Mutating an antibody Fv against a DUF7674 domain protein

We begin with an antibody Fv, a paired heavy and light variable domain, sitting against a largely helical surface of a DUF7674 domain-containing protein from Dyadobacter. Every structure and every change in binding that follows is a computational prediction, and none is an experimental observation.

The target sequence is: MITQFQIIGLLKHELPKMNGKAYFSEIPRAFSSIHASIYCLSDFTRKNLESKHFKTARKCFALAEKIYLDGDIMVQLLIERVFIDSLILEKTIKGKNHLETLIPPVLQKIYLTHQEQISPSHT

The starting design is: VH: EVKLVESGGGLVQPGGSLRLSCATSGFTDDVQFIAWVRQPPGKALEWLAFILYSDKDETTDYSASVKGRFTISRDNSQSILYLQMNTLRAEDSATYYCARDYYRTLYLEYWGQGTLVTVSA VL: QVLMTQTPLSLPVSLGDQASISCRSSQSLGKGIGLLYLEWYLQKPGQSPKLLIYKALFRASGVPDRFSGSGSGTDFTLKISRVEAEDLGVYYCFQSLAFPGTFGGGTKLEIK

Structure prediction before any mutation:
Amino acid sequence: MITQFQIIGLLKHELPKMNGKAYFSEIPRAFSSIHASIYCLSDFTRKNLESKHFKTARKCFALAEKIYLDGDIMVQLLIERVFIDSLILEKTIKGKNHLETLIPPVLQKIYLTHQEQISPSHT
Amino acid sequence: EVKLVESGGGLVQPGGSLRLSCATSGFTDDVQFIAWVRQPPGKALEWLAFILYSDKDETTDYSASVKGRFTISRDNSQSILYLQMNTLRAEDSATYYCARDYYRTLYLEYWGQGTLVTVSA
Amino acid sequence: QVLMTQTPLSLPVSLGDQASISCRSSQSLGKGIGLLYLEWYLQKPGQSPKLLIYKALFRASGVPDRFSGSGSGTDFTLKISRVEAEDLGVYYCFQSLAFPGTFGGGTKLEIK
Repeated sequence: MITQFQIIGLLKHELPKMNGKAYFSEIPRAFSSIHASIYCLSDFTRKNLESKHFKTARKCFALAEKIYLDGDIMVQLLIERVFIDSLILEKTIKGKNHLETLIPPVLQKIYLTHQEQISPSHT
Repeated sequence: EVKLVESGGGLVQPGGSLRLSCATSGFTDDVQFIAWVRQPPGKALEWLAFILYSDKDETTDYSASVKGRFTISRDNSQSILYLQMNTLRAEDSATYYCARDYYRTLYLEYWGQGTLVTVSA
Repeated sequence: QVLMTQTPLSLPVSLGDQASISCRSSQSLGKGIGLLYLEWYLQKPGQSPKLLIYKALFRASGVPDRFSGSGSGTDFTLKISRVEAEDLGVYYCFQSLAFPGTFGGGTKLEIK
């Protein structure tokens, strides 16, 4: 089981390029370290989709799925409500037509469910 | 349908204790997020504590104003959440609400009617 | 702790008016990607609070479309396009970013 306290180390190990200043500049200072780390993962994923770096984006999705499957309930909800919901809310992702083919099966179910709940077409 | 009902409020002297109950019904979810929120007469709402739980995990946390004095517990067989309030002070006088999310949304969408606690000498 | 400041404390209106309520946080509640950790609640006299808006922008189920939320960062607004009698009560903003969550001081919407 991956606890909320182990996530930062895992992300630094698996995604060393994510720690660049450009990827962290928009993080609110009130975020907890785990919340901020999952936000950074989502931001890094979106930027790689926009740049058409799909190999890196697939690695990000696989890592998010691992964190979700192995995480405690708090970690799982952060993947659902931070990582997944940020992908839905960013309407201008240029790689969006690839998005549904890149999202692993477990996360794809969450994405589709939340898309119906959050999308303005369902309000 | 989906309901929360608080009970156990009353008059208590400073330094005393009280246990509030939050009876839940109509929930079939495997993950529950439930919070306690209070409102002193004529004042704003104050978030006190939450519990996030499933059959495998449980996390609780408390605001600084009540940490060490208040404790959340639960009776899963009865679908009841408890708030044990110890070392009560005059500033703890308020209407106490329990509230929970819909399903893994973490927004307090369902609220009980509240139960009044009065702490006075 | 994240401090939440609401203005005005009291907002007298006539029925049919537009109303606007402001909420300011001491720390950013999100920006740049649409995740905003700000909710709006209405508490009618003698009743429990009711969720109106989540993530600053989205109406909860059953909330009329005359309610809208806006803002980002530290500044947020709730607007009511045409006030009805059932809209009267106290409005609270709530930050859901940092534990403990914090409510604003409330804004009482009342008839002139």

Binder residues carry H: or L: for the heavy or light chain, and target residues have no prefix. Numbering runs sequentially along each chain rather than following an antibody scheme.

On the heavy side, H:Val31, H:Leu52 and H:Asp57 gather around Ile73, with H:Leu52 also covering Met74 and Leu77. From CDR-H3, H:Arg104 forms a salt bridge with Glu80, H:Thr105 rests on Arg81, and H:Leu106 meets Leu77. On the light side, L:Lys31 and L:Tyr37 hydrogen bond to Tyr39 and His35, respectively. L:Leu35 lies across Val82, Ser86 and Leu89, L:Lys55 pairs with Asp85, and L:Phe58 leans on Leu89 and Ile118. We compare each variant with the reference, the best design so far, which at the outset is this one.

Our first variant is H:Tyr103Phe, in CDR-H3, where the tyrosine only grazes Arg81. Affinity is expected to stay about the same, so the reference stands. The phenylalanine lies against Gln117 and makes a backbone hydrogen bond with it, and H:Leu106 picks up Arg81, but L:Phe58 lets go of Ile118. These changes may simply cancel, and the tyrosine hydroxyl appears dispensable.

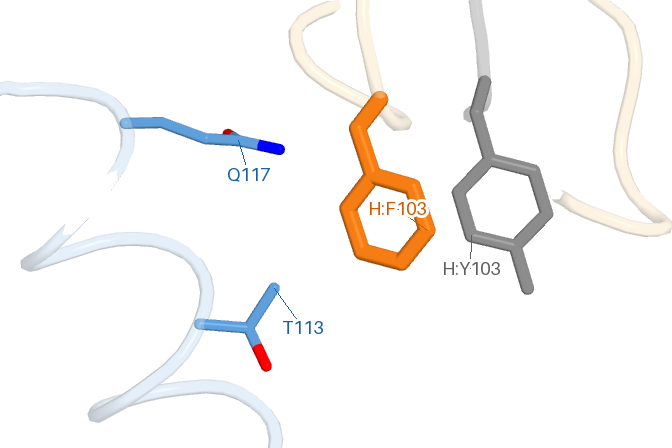
H:Tyr103Phe near Thr113 and Gln117, with the old side chain in gray, the new one in orange and target residues in blue. Only one of the repeated predictions is pictured each time, with dashes for its possible hydrogen bonds; the text counts only contacts that most of the models share.

Next comes H:Asp57Glu + L:Ile33Ser. The aspartate, in CDR-H2, touches Ile73 and hydrogen bonds to its backbone, while the isoleucine, in CDR-L1, just brushes Leu89 and Glu90. The pair is expected to enhance affinity and becomes the reference. Glutamate keeps both interactions with Ile73 and extends to Asp72, despite their like charges. The serine has only a glancing contact with Leu89. Extra reach may help, as may removing a poorly buried hydrophobic group, but we cannot divide the credit.

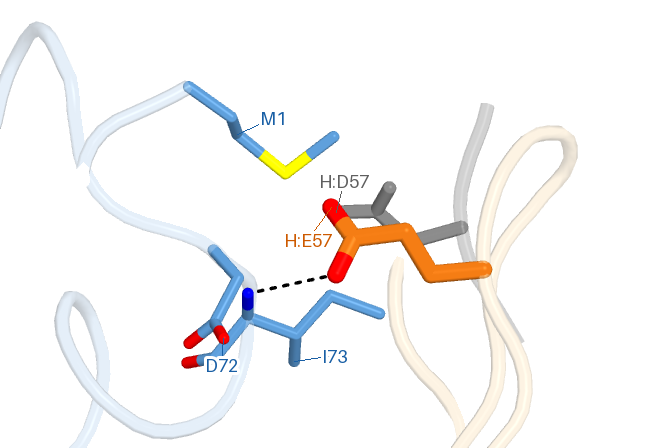
H:Asp57Glu beside Met1, Asp72 and Ile73.

Now take L:Ala98Asn, in CDR-L3, where the alanine has no lasting contact with the target. This mutation is expected to enhance affinity, and we carry it forward. The asparagine hydrogen bonds to the target's Ser33, and the Fv settles into a shifted pose. H:Thr59 now hydrogen bonds to Gln4, and L:Ser28 reaches Ile27 and the backbone of Glu26, while L:Leu35 leaves Val82 and L:Tyr37 stops stacking against His35. An amide can offer hydrogen bonds that a methyl group cannot, though the benefit may lie as much in the repositioning as in that bond.

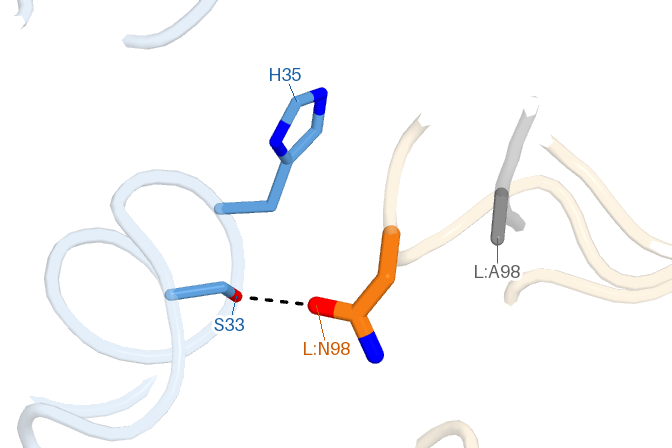
L:Ala98Asn with the target's Ser33 and His35.

We stay on the light chain for L:Gly30Ser + L:Lys31Leu + L:Tyr37Phe, all in CDR-L1. In the current reference, the glycine skims Glu26, Pro28 and Tyr39. The lysine touches Ile27, makes a backbone hydrogen bond with Tyr39 and forms a salt bridge with Asp43, but also sits near the positive Arg46. The tyrosine contacts Tyr39 and Val82 and hydrogen bonds to the backbone of Arg81.

Together, these mutations are expected to enhance affinity, and all three enter the reference. The pose moves again. L:Leu31 nestles against His35, Ala36 and Tyr39, L:Phe37 meets His35, and L:Ser30 makes no steady contact. L:Ser33 gains a backbone hydrogen bond with Glu90, L:Leu35 exchanges Leu89 for Val82, and L:Ser28 loses its recent contacts. Nonpolar packing on this helix plausibly serves better than a lysine caught between acidic and basic neighbors, although the result belongs to the three mutations jointly.

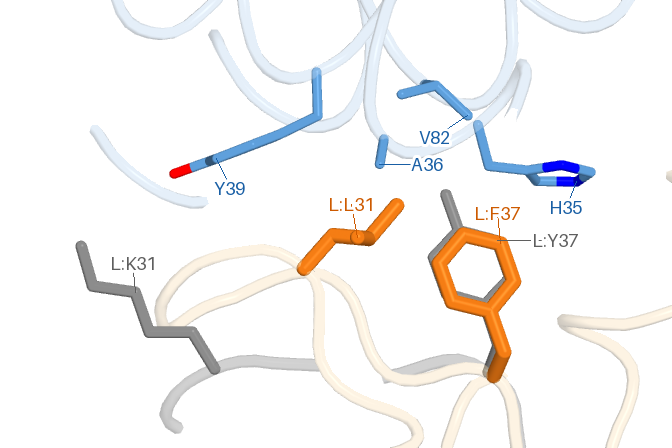
L:Lys31Leu and L:Tyr37Phe among His35, Ala36, Tyr39 and Val82, with the old binder laid onto the new pose.

Consider H:Tyr103Asn + L:Leu29Ile. The tyrosine is still at the fringe of Arg81, and the leucine, in CDR-L1, does not engage the target. No real change in affinity is expected, and neither mutation is kept. Asparagine grazes Arg81 much as tyrosine does, and isoleucine stays clear of the target, so there seems to be little at stake at either position.

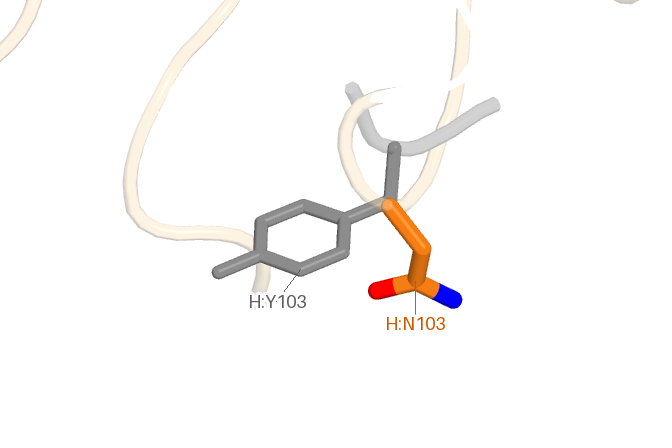
H:Tyr103Asn, with no target residue close enough to be drawn.

In CDR-L2 we try L:Arg59His, replacing an arginine that lightly touches Ser121 and His122 near the target's C terminus. The expected affinity hardly moves, and the reference stays. The shorter histidine has no persistent contact, which suggests that the arginine's touch on this tail contributes little.

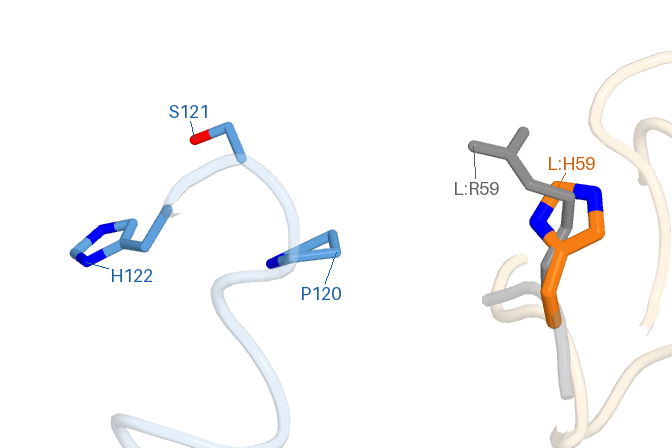
L:Arg59His near Pro120, Ser121 and His122.

Back in CDR-H2, H:Leu52Phe changes the leucine that covers Ile73, Met74 and Leu77. This is expected to reduce affinity sharply, and we keep the leucine. Phenylalanine touches the very same residues, so the contacts alone do not explain the drop. One reasonable inference is that a larger, flat, rigid ring fits badly in a space that suits leucine. Matching a hydrophobic patch takes shape as well as chemistry.

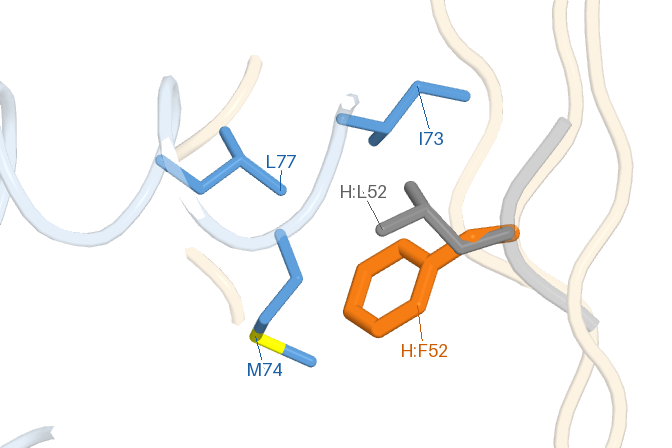
H:Leu52Phe against Ile73, Met74 and Leu77.

With L:Leu35Lys we turn to a CDR-L1 leucine that now lies along Val82, Asp85 and Ser86. A large reduction in affinity is expected, and the variant is set aside. You might imagine lysine pairing with Asp85, but it forms no stable contact with the target at all. The loss of the leucine's packing is the likely cost. Asp85 also already has a partner in L:Lys55, and Arg81 places a positive charge nearby.

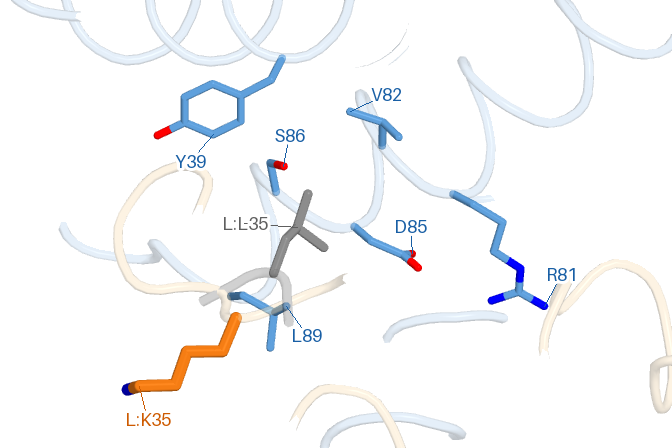
L:Leu35Lys with Tyr39, Arg81, Val82, Asp85, Ser86 and Leu89.

The next variant is H:Tyr103Leu + L:Leu57Tyr. The tyrosine has its marginal contact with Arg81, and the leucine, in CDR-L2, has a similarly faint one with His122. Affinity is expected to be essentially unchanged, so the reference holds. H:Leu103 still only skims Arg81, L:Tyr57 finds no steady partner, and H:Val31 slips off Ile73. Heavy position 103 has now accepted aromatic, polar and aliphatic replacements, as we might expect at the rim of an interface.

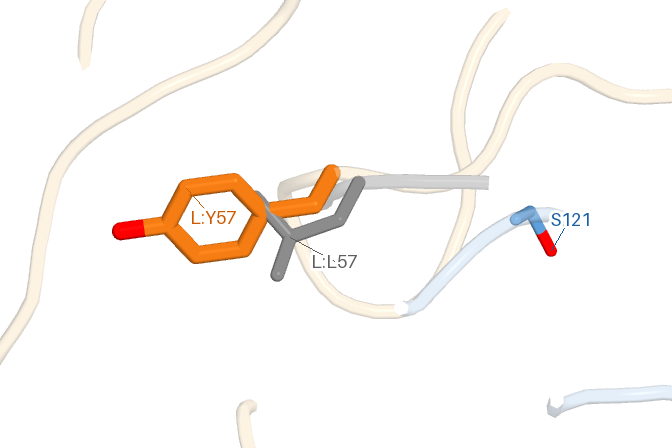
L:Leu57Tyr near Ser121.

Now we combine H:Ser54Tyr + L:Phe58Ala. The serine, in CDR-H2, barely reaches Ile73, whereas the phenylalanine, in CDR-L2, rests on Leu89 and Ile118. The combination is expected to reduce affinity and is not adopted. The new tyrosine does lie against Ile73, but H:Glu57 loses its packing there and moves away from Asp72. Alanine, meanwhile, reaches neither of the ring's former partners. Uncovering that hydrophobic patch is a plausible cost, and so is crowding around Ile73; this variant cannot separate them.

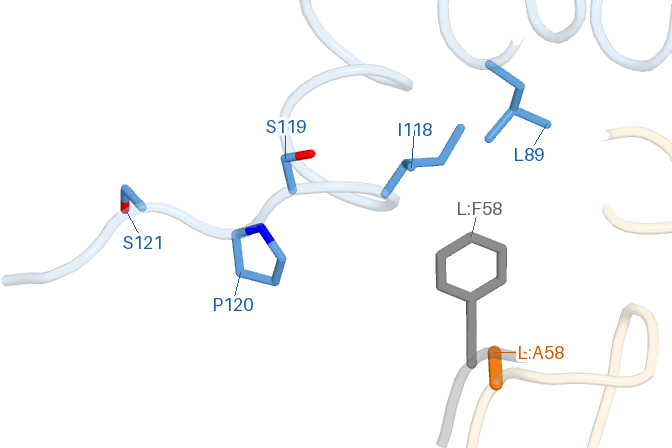
L:Phe58Ala with Leu89, Ile118, Ser119, Pro120 and Ser121.

L:Leu35Ile returns us to the leucine on Val82, Asp85 and Ser86, this time with its isomer. We see an expected reduction in affinity, smaller than with lysine, and leucine remains. Isoleucine holds on to Val82 and Ser86 but misses Asp85. Because it branches closer to the backbone, it probably cannot lie along the helix in the same way. Read together, the two replacements suggest that nonpolar character matters here and that leucine's shape adds something further.

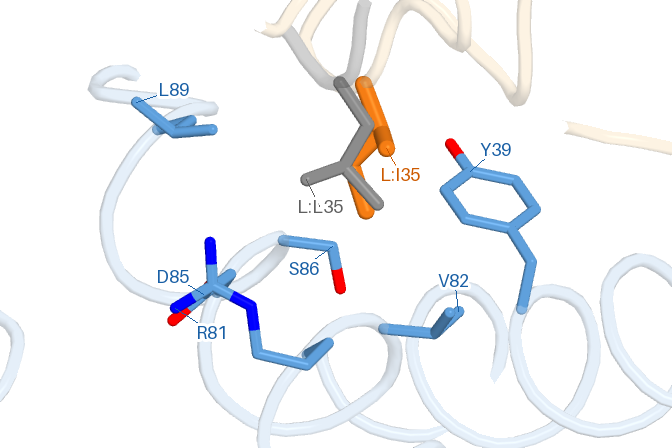
L:Leu35Ile with Tyr39, Arg81, Val82, Asp85, Ser86 and Leu89.

Take H:Arg104Gly, in CDR-H3. The arginine lies against Leu77, forms the salt bridge with Glu80 and makes a backbone hydrogen bond with Arg81. Removing its side chain is expected to reduce affinity greatly, so the reference is retained. Glycine keeps none of these contacts, and the pose shifts. H:Glu57 leaves Asp72 and H:Thr59 loses Gln4, while L:Leu35 picks up Tyr39. The arginine appears to be an anchor, supplying packing with its stem and charge pairing with its tip. Glycine may also loosen the loop.

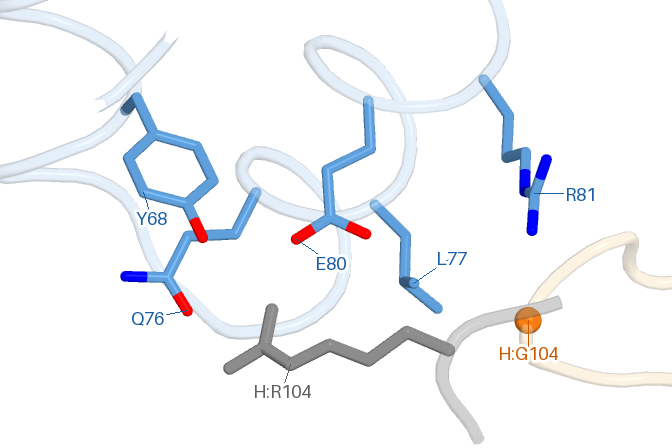
H:Arg104Gly with Tyr68, Gln76, Leu77, Glu80 and Arg81.

In L:Leu31Pro, we replace the leucine seated on His35, Ala36 and Tyr39. Here the mutation is expected to reduce affinity, and we leave it behind. Proline retains only Tyr39. As the pose adjusts, L:Leu35 regains Leu89, but the hydrogen bonds from H:Thr59 to Gln4 and from L:Ser33 to Glu90 disappear. Proline likely lacks the reach to cover this patch, and its constrained backbone may reshape CDR-L1.

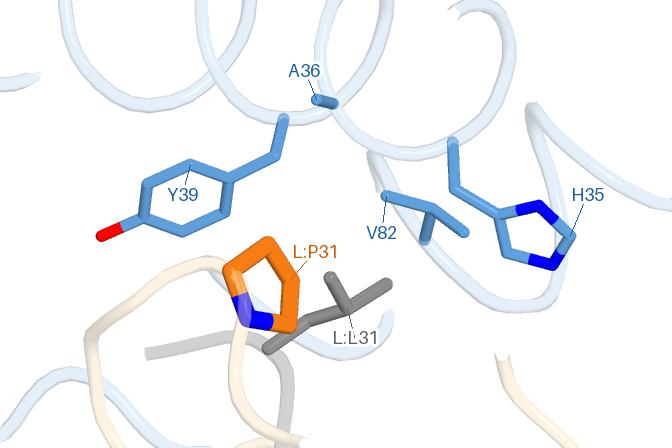
L:Leu31Pro beside His35, Ala36, Tyr39 and Val82.

We move to H:Val31Pro + L:Phe58Ile. The valine, in CDR-H1, touches Ile73, and the phenylalanine spans Leu89 and Ile118. A reduction in affinity is expected, which leaves the reference in place. Proline loses Ile73, and isoleucine keeps only Ile118. In the altered pose, L:Leu31 reaches Ile27, but H:Phe50 loses a contact with Met74 and H:Thr59 parts from Gln4. Both variants that remove the ring at light position 58 fare worse, hinting that its span is useful, although each carries a second mutation.

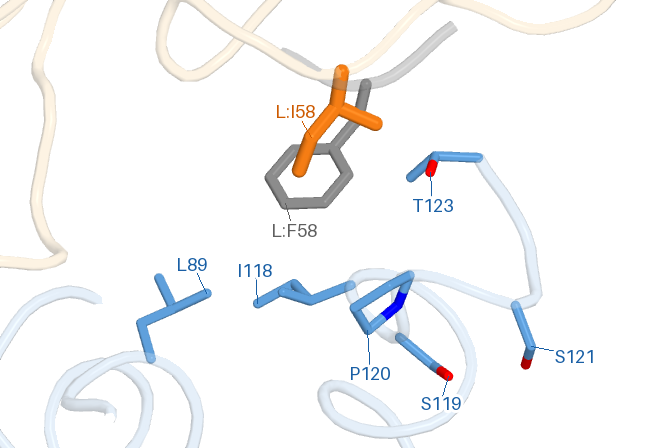
L:Phe58Ile with Leu89, Ile118, Ser119, Pro120, Ser121 and Thr123.

Then there is H:Glu57Asp + H:Arg104Ile + L:Leu31Ile. The glutamate contacts Met1, Asp72 and Ile73, the arginine engages Leu77, Glu80 and Arg81, and the leucine covers His35, Ala36 and Tyr39. This set is expected to reduce affinity severely and is discarded. The prediction yields no reliable placement of the Fv, so we have no new contacts to interpret. Isoleucine cannot form the salt bridge with Glu80, which makes the arginine's loss a natural suspect given the glycine result, but either of the other mutations could contribute.

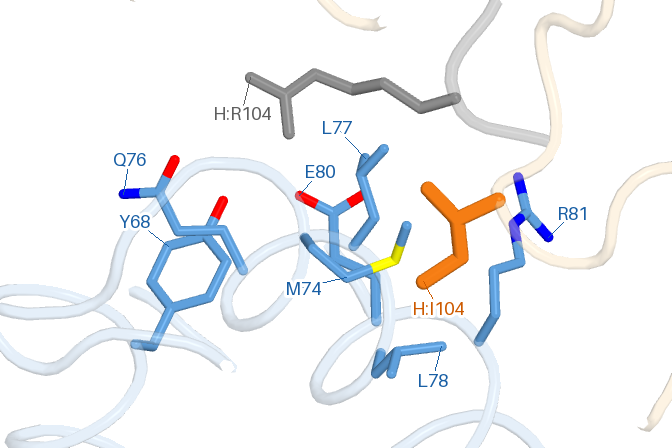
H:Arg104Ile with Tyr68, Met74, Gln76, Leu77, Leu78, Glu80 and Arg81, with the variant laid onto the earlier design's pose.

H:Tyr107Leu changes a CDR-H3 tyrosine that has no regular contact with the target. Expected affinity stays about level, and the reference is unchanged. Leucine makes no steady contact either, so this position seems to lie outside the binding surface.

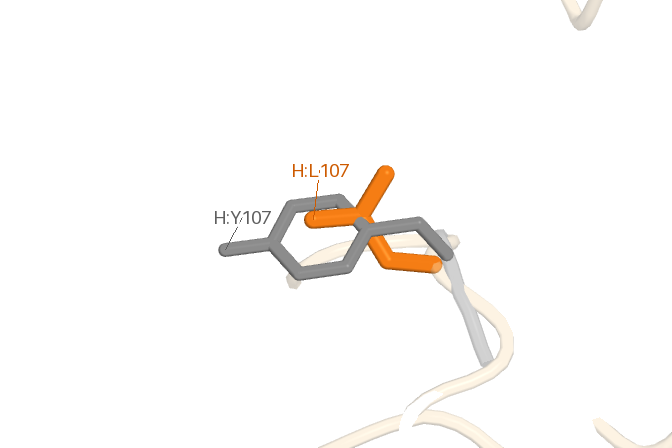
H:Tyr107Leu, with no target residue near enough to be shown.

The best design overall therefore carries H:Asp57Glu + L:Gly30Ser + L:Lys31Leu + L:Ile33Ser + L:Tyr37Phe + L:Ala98Asn. Together they are expected to enhance affinity greatly over the start, and the interface is predicted with confidence. The hydrogen bond from L:Asn98 to the target's Ser33 is no longer among its steady contacts, a reminder that individual interactions come and go as the pose moves.

Its sequence is: VH: EVKLVESGGGLVQPGGSLRLSCATSGFTDDVQFIAWVRQPPGKALEWLAFILYSDKEETTDYSASVKGRFTISRDNSQSILYLQMNTLRAEDSATYYCARDYYRTLYLEYWGQGTLVTVSA VL: QVLMTQTPLSLPVSLGDQASISCRSSQSLSLGSGLLFLEWYLQKPGQSPKLLIYKALFRASGVPDRFSGSGSGTDFTLKISRVEAEDLGVYYCFQSLNFPGTFGGGTKLEIK

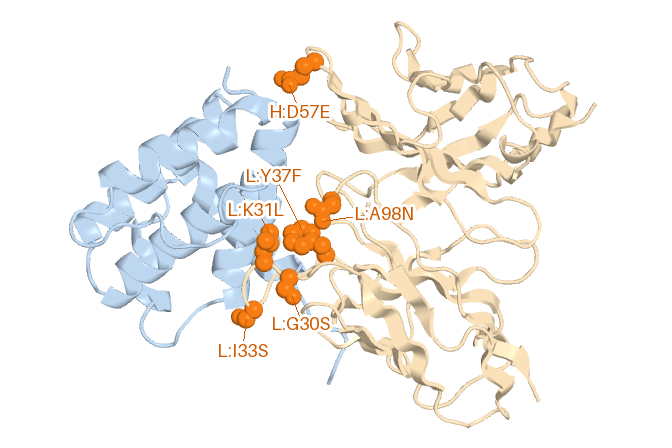
The whole final complex, with the target in pale blue, the binder in pale orange and side chains that differ from the start as orange spheres.

So what does this target want from a binder? The predictions favor closely fitted nonpolar side chains along its helices, together with a well-placed positive charge. The clearest preferences are H:Leu52 on Ile73, Met74 and Leu77; H:Arg104 across Leu77 to Glu80; L:Leu35 along Val82, Asp85 and Ser86; and L:Leu31 on His35, Ala36 and Tyr39. With less certainty, because they are never tested alone, the predictions also favor H:Glu57 at the backbone of Ile73, L:Phe37 on His35 and L:Phe58 across Leu89 and Ile118. A polar asparagine is preferred to alanine at light position 98, while the salt bridge from L:Lys55 to Asp85 is present but untested.

The predictions argue against an aromatic ring at heavy position 52, giving up the arginine at heavy position 104, lysine or isoleucine at light position 35, and proline at light position 31. Heavy positions 103 and 107 and light positions 29, 57 and 59 tolerate the replacements tried, but offer no predicted gain in affinity.